User: The site is on a KTSC domain-containing protein from Solirubrobacter, where strands and loops mix greasy side chains with charged ones. How can a nanobody cover the first kind without stranding the second?

Target: MTTSTTSTRELAHRRNDGLDIRLLWDAETDRVRVALHDAKTGEGFEVEVGPGERALDVFHHPFAYAAFRDAARKRSREYAGAA

Starting nanobody: DVQLVESGGGVVQPGGSLRLSCVASGYPVSLAIMGWYRQAPGKEREKVAHILPSGGTYYADSAKGRFTISRDESKNTVYLQMNSLRPEDTAAYYCRALILEDNRRYWGQGTLVTVSS

Predicted starting complex, target first:
């Protein structure tokens, strides 16, 4: 889900092998996230930088952090579904 | 060990000017998102201005045209120049650093600004 561009500030940007990776700060919510867009597939994802996480680590390893988030979400849905 | 110390607050008449200073130690101000916030008695803390590492600036509507955020990298200091002050600008003013390297927020202790006749 994309956020409003009015309050969003791009802090860093890198491109590699068709991947467009941006470090973003939302000045109104004070949240930091990493957005990845794959020009080859047209797909992408976003990962929020959480409390205690280093923003540059997420920026340099977006796939690893996205996989961790996805695994955590799947476990939460399984528990809620079992209820 | 990041520390921020604000100064320059005081009592001023409406229409007057003040310059606030925020001296940082432990991290370069040019590598952080630096901001000024304020909190009036009985109100929530609100953003006044910020300056990005790139030098890009932002001002809240209440501050546009009257306040200017700037920095001096050689003194590792961020400023807020406040002109045409109004009674509603009366507040404690706080400097904040958001350090991108660790996603941490550091606050100063604040400096009091009182605008009254």
């Amino acid at each position: 889900m994309t956020t409003s561009t009015t309050s969003t500030r791009e802090l860093a940007h890198r491109r590699n092998d068709g991947l467009d990776i941006r470090l973003l700060w939302d000045a109104e919510t004070d949240r930091v996230r990493v957005a990845l867009h794959d020009a080859k597939t047209g797909e992408g994802f976003e990962v929020e930088v959480g409390p205690g996480e280093r923003a540059l680590d997420v920026f340099h390893h977006p796939f690893a952090y996205a996989a961790f988030r996805d695994a955590a979400r799947k476990r939460s849905r399984e528990y809620a579904g079992a209820a | 060990d990041v520390q921020l110390v604000e100064s320059g607050g005081g009592v001023v008449q409406p229409g007057g000017s003040l310059r606030l200073s925020c001296v940082a130690s432990g991290y370069p101000v040019s590598l952080a998102i630096m901001g000024w916030y304020r909190q009036a008695p009985g109100k929530e803390r609100e953003k006044v201005a910020h300056i990005l590492p790139s030098g890009g600036t932002y001002y809240a509507d209440s501050a546009k045209g009257r306040f200017t955020i700037s920095r001096d990298e050689s003194k590792n200091t961020v400023y807020l120049q406040m002109n045409s002050l109004r009674p509603e600008d009366t507040a404690a003013y706080y400097c904040r650093a958001l350090i991108l390297e660790d996603n941490r927020r550091y606050w100063g202790q604040g400096t009091l600004v009182t605008v009254s006749s």

Model: Burying nonpolar surface generally pays, while a buried charge needs a partner to replace its water. Every structure and effect here comes from a prediction model, with no binding measured. Numbering runs sequentially along each chain, without an antibody scheme, and each substitution is made in the working design, the best so far.

User: The nanobody's Leu52, in CDR2, rests against the target's Arg9 and Trp25. What does L52N do?

Model: It is predicted to be very harmful, and no reliable pose emerges. Asparagine is close to leucine in size, but its polar amide is probably a poor cover for a tryptophan ring.

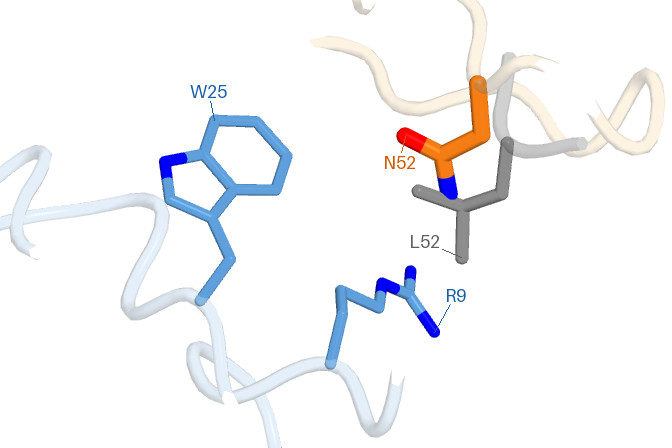
L52N near the target's Arg9 and Trp25, with the old side chain gray, the new one orange and target residues blue. These views use one predicted model apiece and draw its polar contacts as dashes; some don't hold up in repeat predictions, and the text doesn't count them.

User: Arg105, in CDR3, forms a salt bridge with the target's Asp30 and a hydrogen bond to its backbone. How about R105Y?

Model: Predicted affinity decreases, and the model cannot place the nanobody with confidence. A likely cause is that tyrosine has no positive charge to offer the carboxylate.

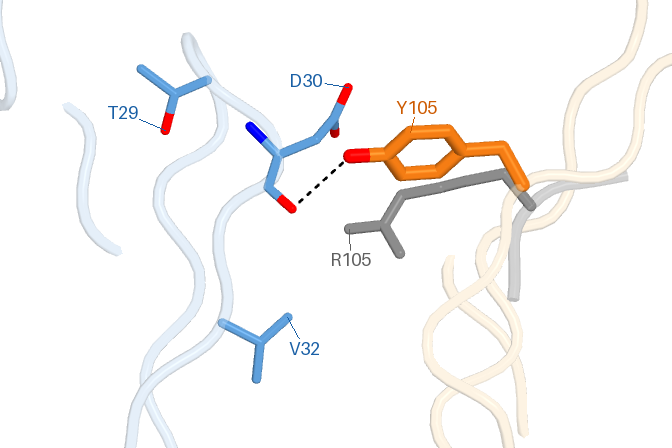
R105Y with the target's Thr29, Asp30 and Val32.

User: His50, in CDR2, lies against the target's Trp25. What happens with H50Y?

Model: The predicted effect is positive, so this becomes the working design. Tyr50 keeps the Trp25 contact, also packs against the target's Arg9 and Ala27, and hydrogen-bonds to Arg9. Nearby, the nanobody's Lys47 settles against Ala27 and its Tyr58 against Arg9. The larger ring seems to cover more of this patch.

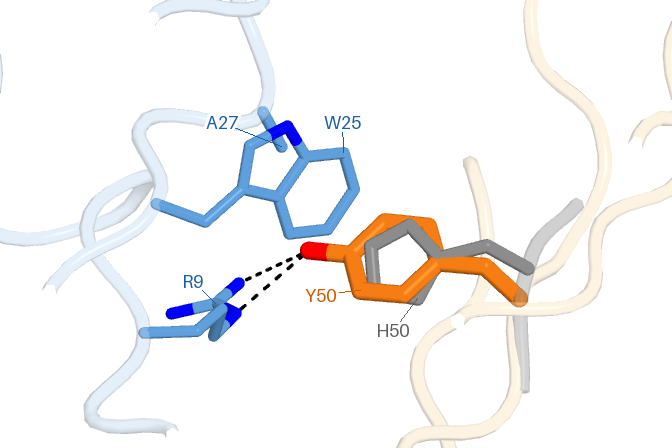
H50Y among the target's Arg9, Trp25 and Ala27.

User: The backbone of Glu101, in CDR3, hydrogen-bonds to the target's Arg54. And E101D?

Model: It is predicted to be harmless, but with no gain Glu101 stays. Aspartate only grazes the target's Arg54, Ala55 and Leu56, and the nanobody's Lys47 stops packing against Ala27. Either those contacts count for little, or keeping the charge is enough.

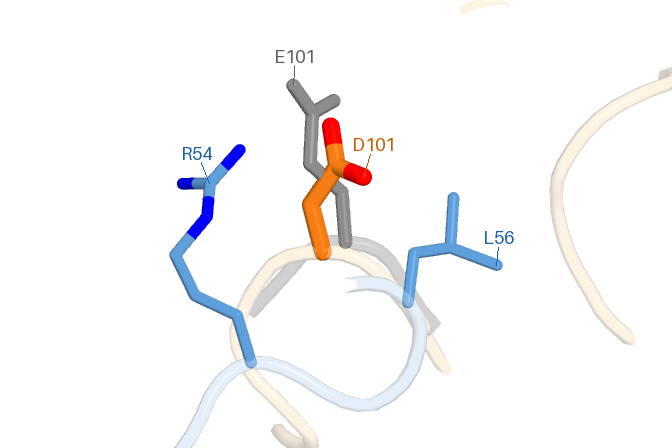
E101D beside the target's Arg54 and Leu56.

User: Next along CDR3, Asp102 just brushes the target's Glu53. What comes of D102Y?

Model: The predicted effect is negative. Tyrosine only skims the target's Glu53 and Arg54, and Lys47 again loses its packing on Ala27. The ring apparently finds nothing to settle on, though such faint contacts explain little.

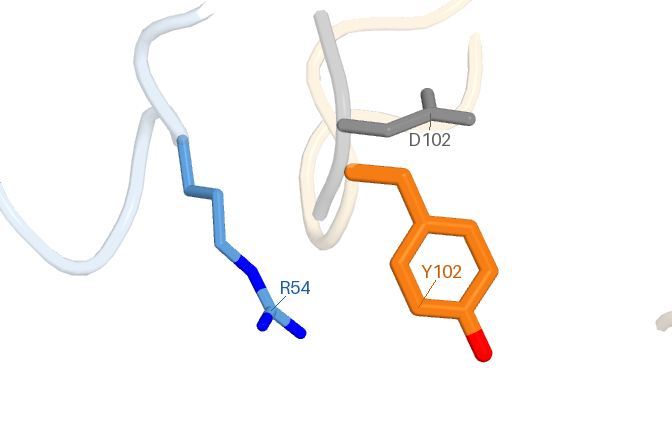
D102Y near the target's Arg54.

User: Leu52 now packs against the target's Arg9, Leu11 and Trp25. How does L52M fare?

Model: Predicted affinity decreases. Methionine retains only the Arg9 contact. Taken with the asparagine result, this suggests that the spot needs both nonpolar character and leucine's branched shape.

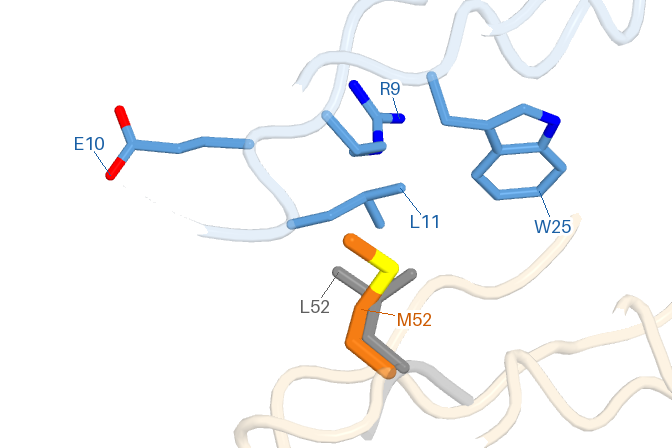
L52M with the target's Arg9, Glu10, Leu11 and Trp25.

User: Ile33, in CDR1, sits against the target's Leu11 and Trp25. What about I33H?

Model: The predicted effect is strongly negative, with no trustworthy pose. A flat, polar imidazole probably fits badly where an aliphatic side chain meets two hydrophobic neighbours.

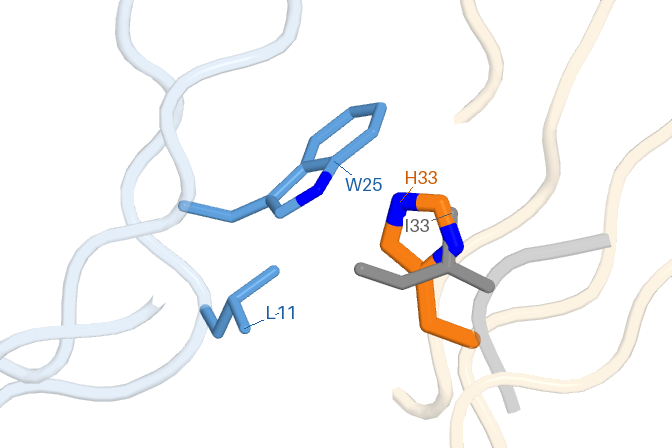
I33H next to the target's Leu11 and Trp25.

User: Tyr58, in CDR2, leans on the target's Arg9. What follows from Y58V?

Model: It is predicted to be helpful and joins the working design. Valine packs against the target's Arg9 and Ala27. The nanobody's Lys47 trades its hydrogen bond to the Ala27 backbone for packing on Glu28, and its Leu100 reaches the target's Val32, although Tyr50 lets go of Arg9. The smaller side chain may allow the whole surface to seat differently.

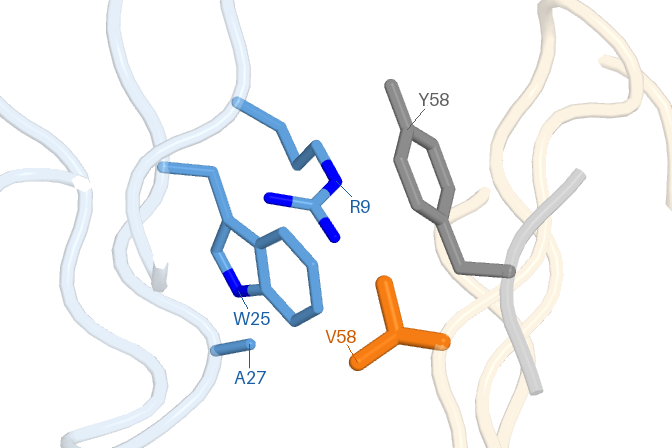
Y58V with the target's Arg9, Trp25 and Ala27.

User: Arg104, in CDR3, makes only slight contact with the target's Gly52. What does R104Y give?

Model: Predicted affinity increases, and Tyr104 is carried forward alongside Tyr50 and Val58. Its ring lies against the target's Pro51 and Gly52. Proline rings and exposed glycine backbone often suit aromatic side chains, which may account for the gain.

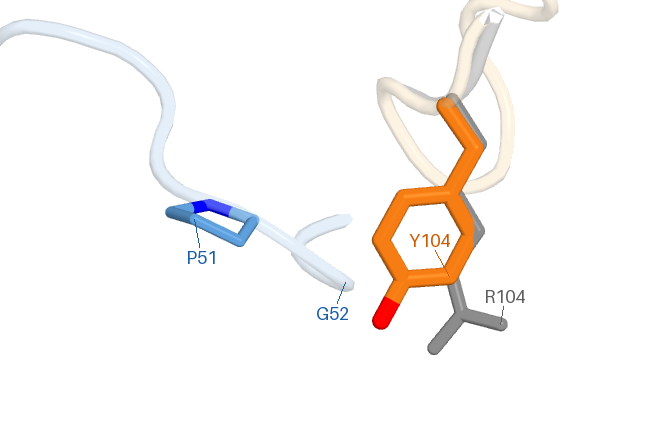
R104Y beside the target's Pro51 and Gly52.

User: The nanobody's Asp102 now shares a backbone-to-backbone hydrogen bond with the target's Gly52. How about D102N?

Model: That is predicted to be harmful. Asparagine loses the bond and only brushes the target's Gly52 and Glu53. Since it has nearly the same shape and tyrosine also did worse, the carboxylate may matter, perhaps for positioning the loop.

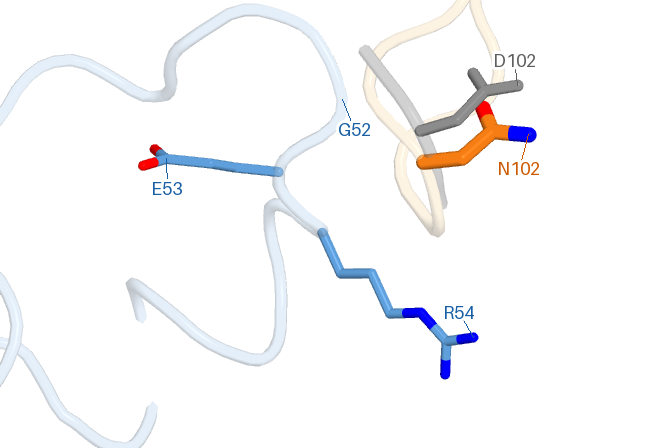
D102N with the target's Gly52, Glu53 and Arg54.

User: The nanobody's Val58 packs against the target's Arg9. What is the effect of V58D?

Model: Predicted affinity decreases, even though aspartate forms a salt bridge with Arg9. The nanobody's Tyr50 regains its Arg9 contacts, while its Lys47 returns to the Ala27 backbone and gives up both packing and a salt bridge with the target's Glu28. This resembles the arrangement with Tyr58, so valine may owe its advantage to the seating that brings Lys47 to Glu28.

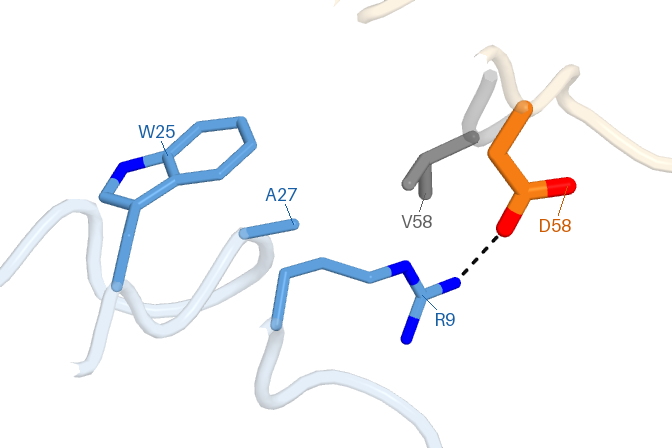
V58D among the target's Arg9, Trp25 and Ala27.

User: What about D102M, where the aspartate has that backbone bond to the target's Gly52?

Model: The predicted effect is negative and large. Methionine loses the bond and merely skirts the target's Glu53 and Arg54. The nanobody's Glu101 picks up the target's Leu56, but its Val58 leaves Arg9. Aromatic, amide and aliphatic replacements all fall short, consistent with a role for the charge, though no salt bridge from Asp102 appears.

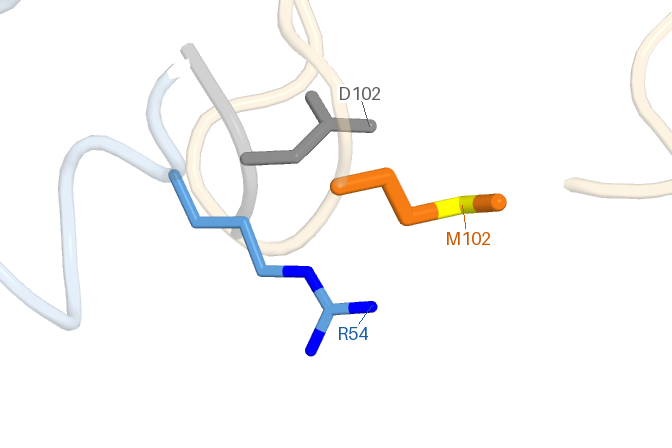
D102M near the target's Arg54, with the old binder laid onto the new pose.

User: Leu98, in CDR3, lightly touches the target's Trp25, Asp30 and Val32. How does L98Q turn out?

Model: Predicted affinity decreases sharply, and the pose becomes uncertain. Leucine may fill a nonpolar space between Trp25 and Val32 or support its own loop, so light contact need not mean a dispensable residue.

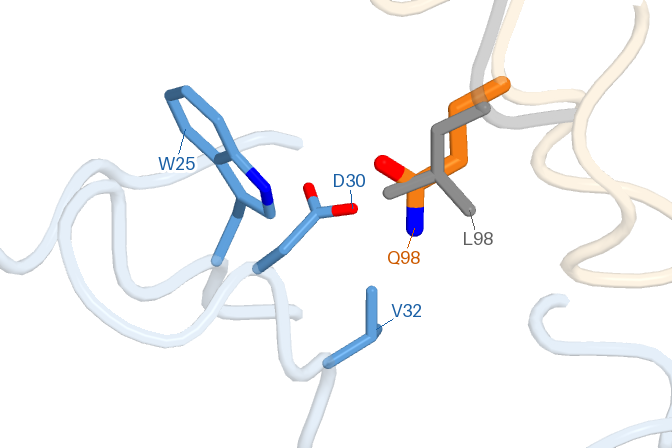
L98Q with the target's Trp25, Asp30 and Val32.

User: Asn103, in CDR3, hydrogen-bonds to the backbone of the target's Val49 and Gly50 and packs against Val49. And N103F?

Model: It is predicted to be severely harmful, leaving no dependable pose. Phenylalanine cannot supply the amide's hydrogen bonds, and its bulk probably crowds the target's backbone.

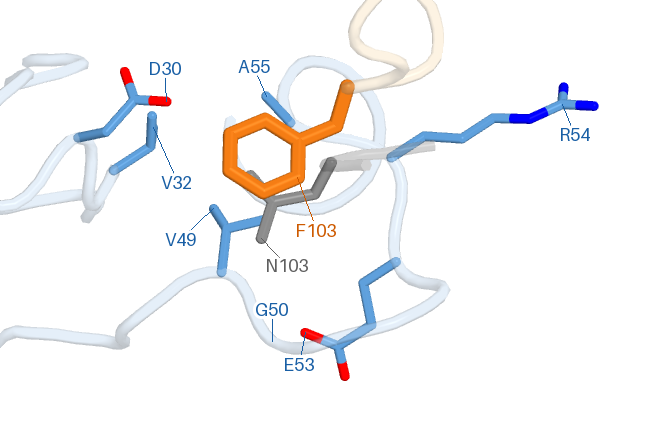
N103F amid the target's Asp30, Val32, Val49, Gly50, Glu53, Arg54 and Ala55.

User: Thr57, in CDR2, grazes the target's Arg9. What does T57A do?

Model: The predicted effect is strongly negative. Alanine has no lasting contact with the target. The nanobody's Tyr50 regains Arg9 and its Leu98 packs against Trp25, but Lys47 loses its packing and salt bridge with the target's Glu28, as with V58D. Threonine may help shape CDR2, although the contacts do not fully explain so large a drop.

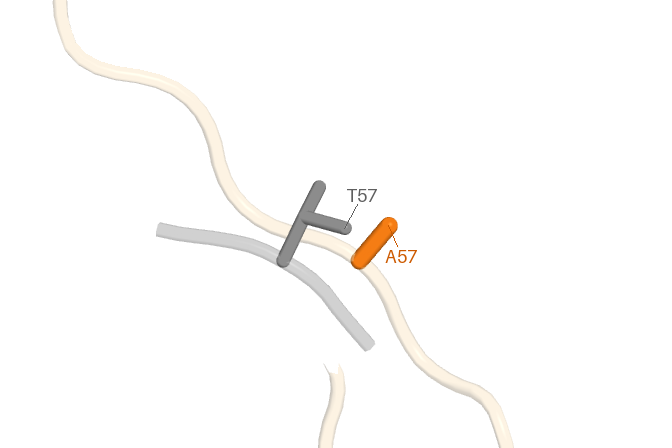
T57A, with no target residue close enough to be drawn.

User: The nanobody's Arg105 still holds the target's Asp30 by a salt bridge and a hydrogen bond to its backbone. What happens with R105Q?

Model: Predicted affinity decreases greatly. Glutamine makes only glancing contact with Asp30. It can donate hydrogen bonds, but is shorter and neutral, so arginine's reach and charge both seem relevant.

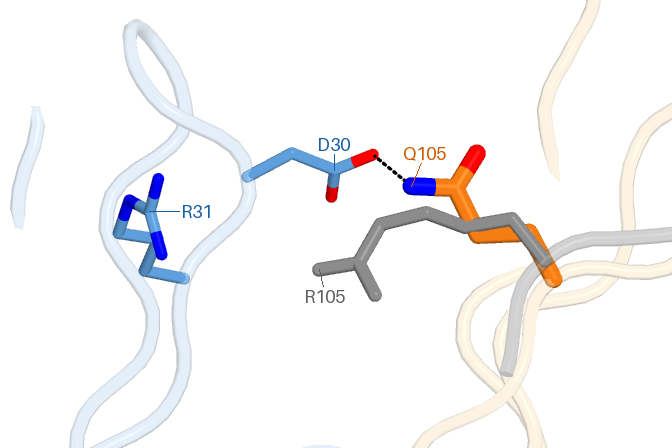
R105Q near the target's Asp30 and Arg31.

User: With Tyr50, Val58 and Tyr104 in place, Leu52 packs against the target's Arg9 and Trp25. How does L52N fare in this setting?

Model: It is again predicted to be very harmful. Asparagine keeps no stable contact with the target, and the nanobody's Tyr104 slips off the target's Pro51. The gains elsewhere apparently cannot replace the nonpolar cover on Trp25.

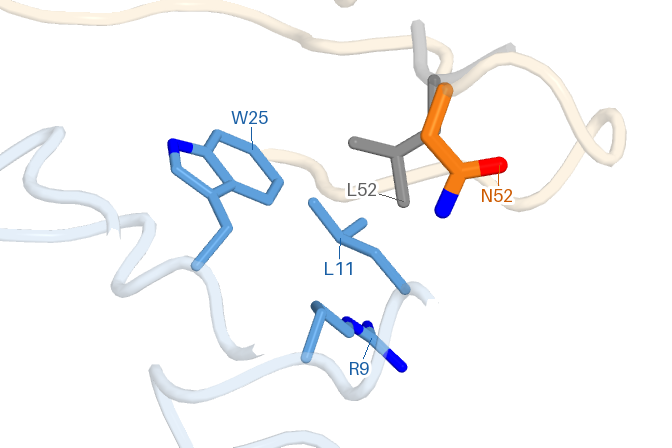
L52N with the target's Arg9, Leu11 and Trp25.

User: And R105Y in this same working design, where the arginine pairs with the target's Asp30?

Model: Here the predicted effect is strongly negative, and no convincing pose is found. Both neutral replacements do worse, which supports a need for positive charge opposite Asp30.

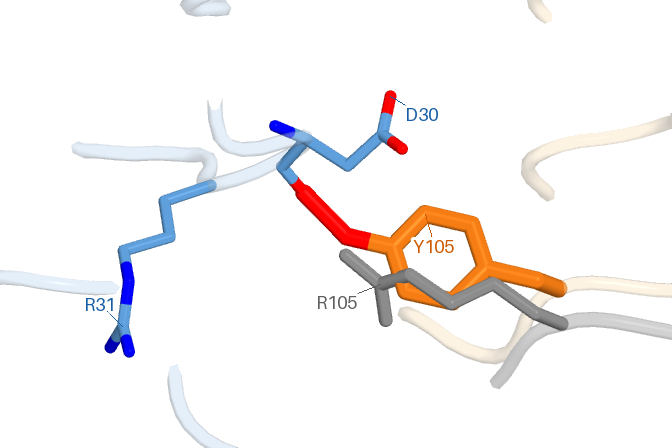
R105Y beside the target's Asp30 and Arg31.

User: The nanobody's Leu98 remains in light contact with the target's Trp25, Asp30 and Val32. What about L98H?

Model: Predicted affinity decreases steeply. Histidine does hydrogen-bond to Asp30, but as with glutamine, a polar side chain seems unable to stand in for leucine's nonpolar bulk. An added hydrogen bond is no guarantee of a gain.

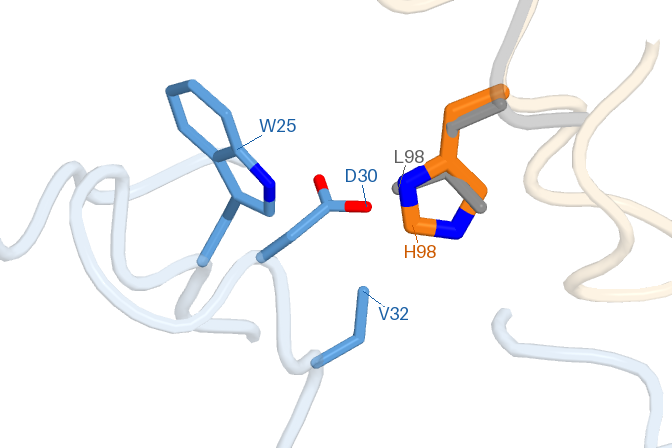
L98H among the target's Trp25, Asp30 and Val32.

User: Which design is best overall?

Model: The one carrying H50Y, Y58V and R104Y. It is predicted to be far better than the start, with moderate confidence in the modelled interface.

Final nanobody: DVQLVESGGGVVQPGGSLRLSCVASGYPVSLAIMGWYRQAPGKEREKVAYILPSGGTVYADSAKGRFTISRDESKNTVYLQMNSLRPEDTAAYYCRALILEDNYRYWGQGTLVTVSS

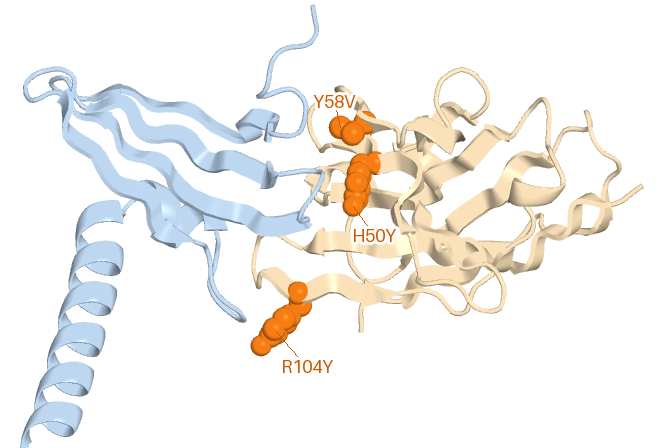
The whole final complex, with the target pale blue, the binder pale orange and the side chains that differ from the start as orange spheres.

User: What does this target want from a binder?

Model: The predictions favor nonpolar cover for the patch around the target's Arg9, Leu11, Trp25 and Ala27: branched side chains at the nanobody's Ile33 and Leu52, a tyrosine ring at 50 and a small valine at 58. They also favor keeping Leu98 and Thr57, despite their light contacts.

The target's Asp30 appears to want positive charge, supplied by the nanobody's Arg105. The nanobody's Arg96 and Tyr37 also bond to Asp30, its Lys47 pairs with the target's Glu28, and its Leu100 meets Leu11, Val32 and Ala55, but those positions are not varied here.

Along the target's loop from Val49 to Gly52, the predictions favor aspartate at nanobody position 102, a small amide at 103 to bond with the backbone, and an aromatic ring at 104 over Pro51. Position 101 accepts either acidic residue.

They disfavor polar side chains at 33, 52 and 98, methionine at 52, neutral ones at 102 and 105, a bulky ring at 103, and a new salt bridge at 58 that comes at the expense of the one to Glu28.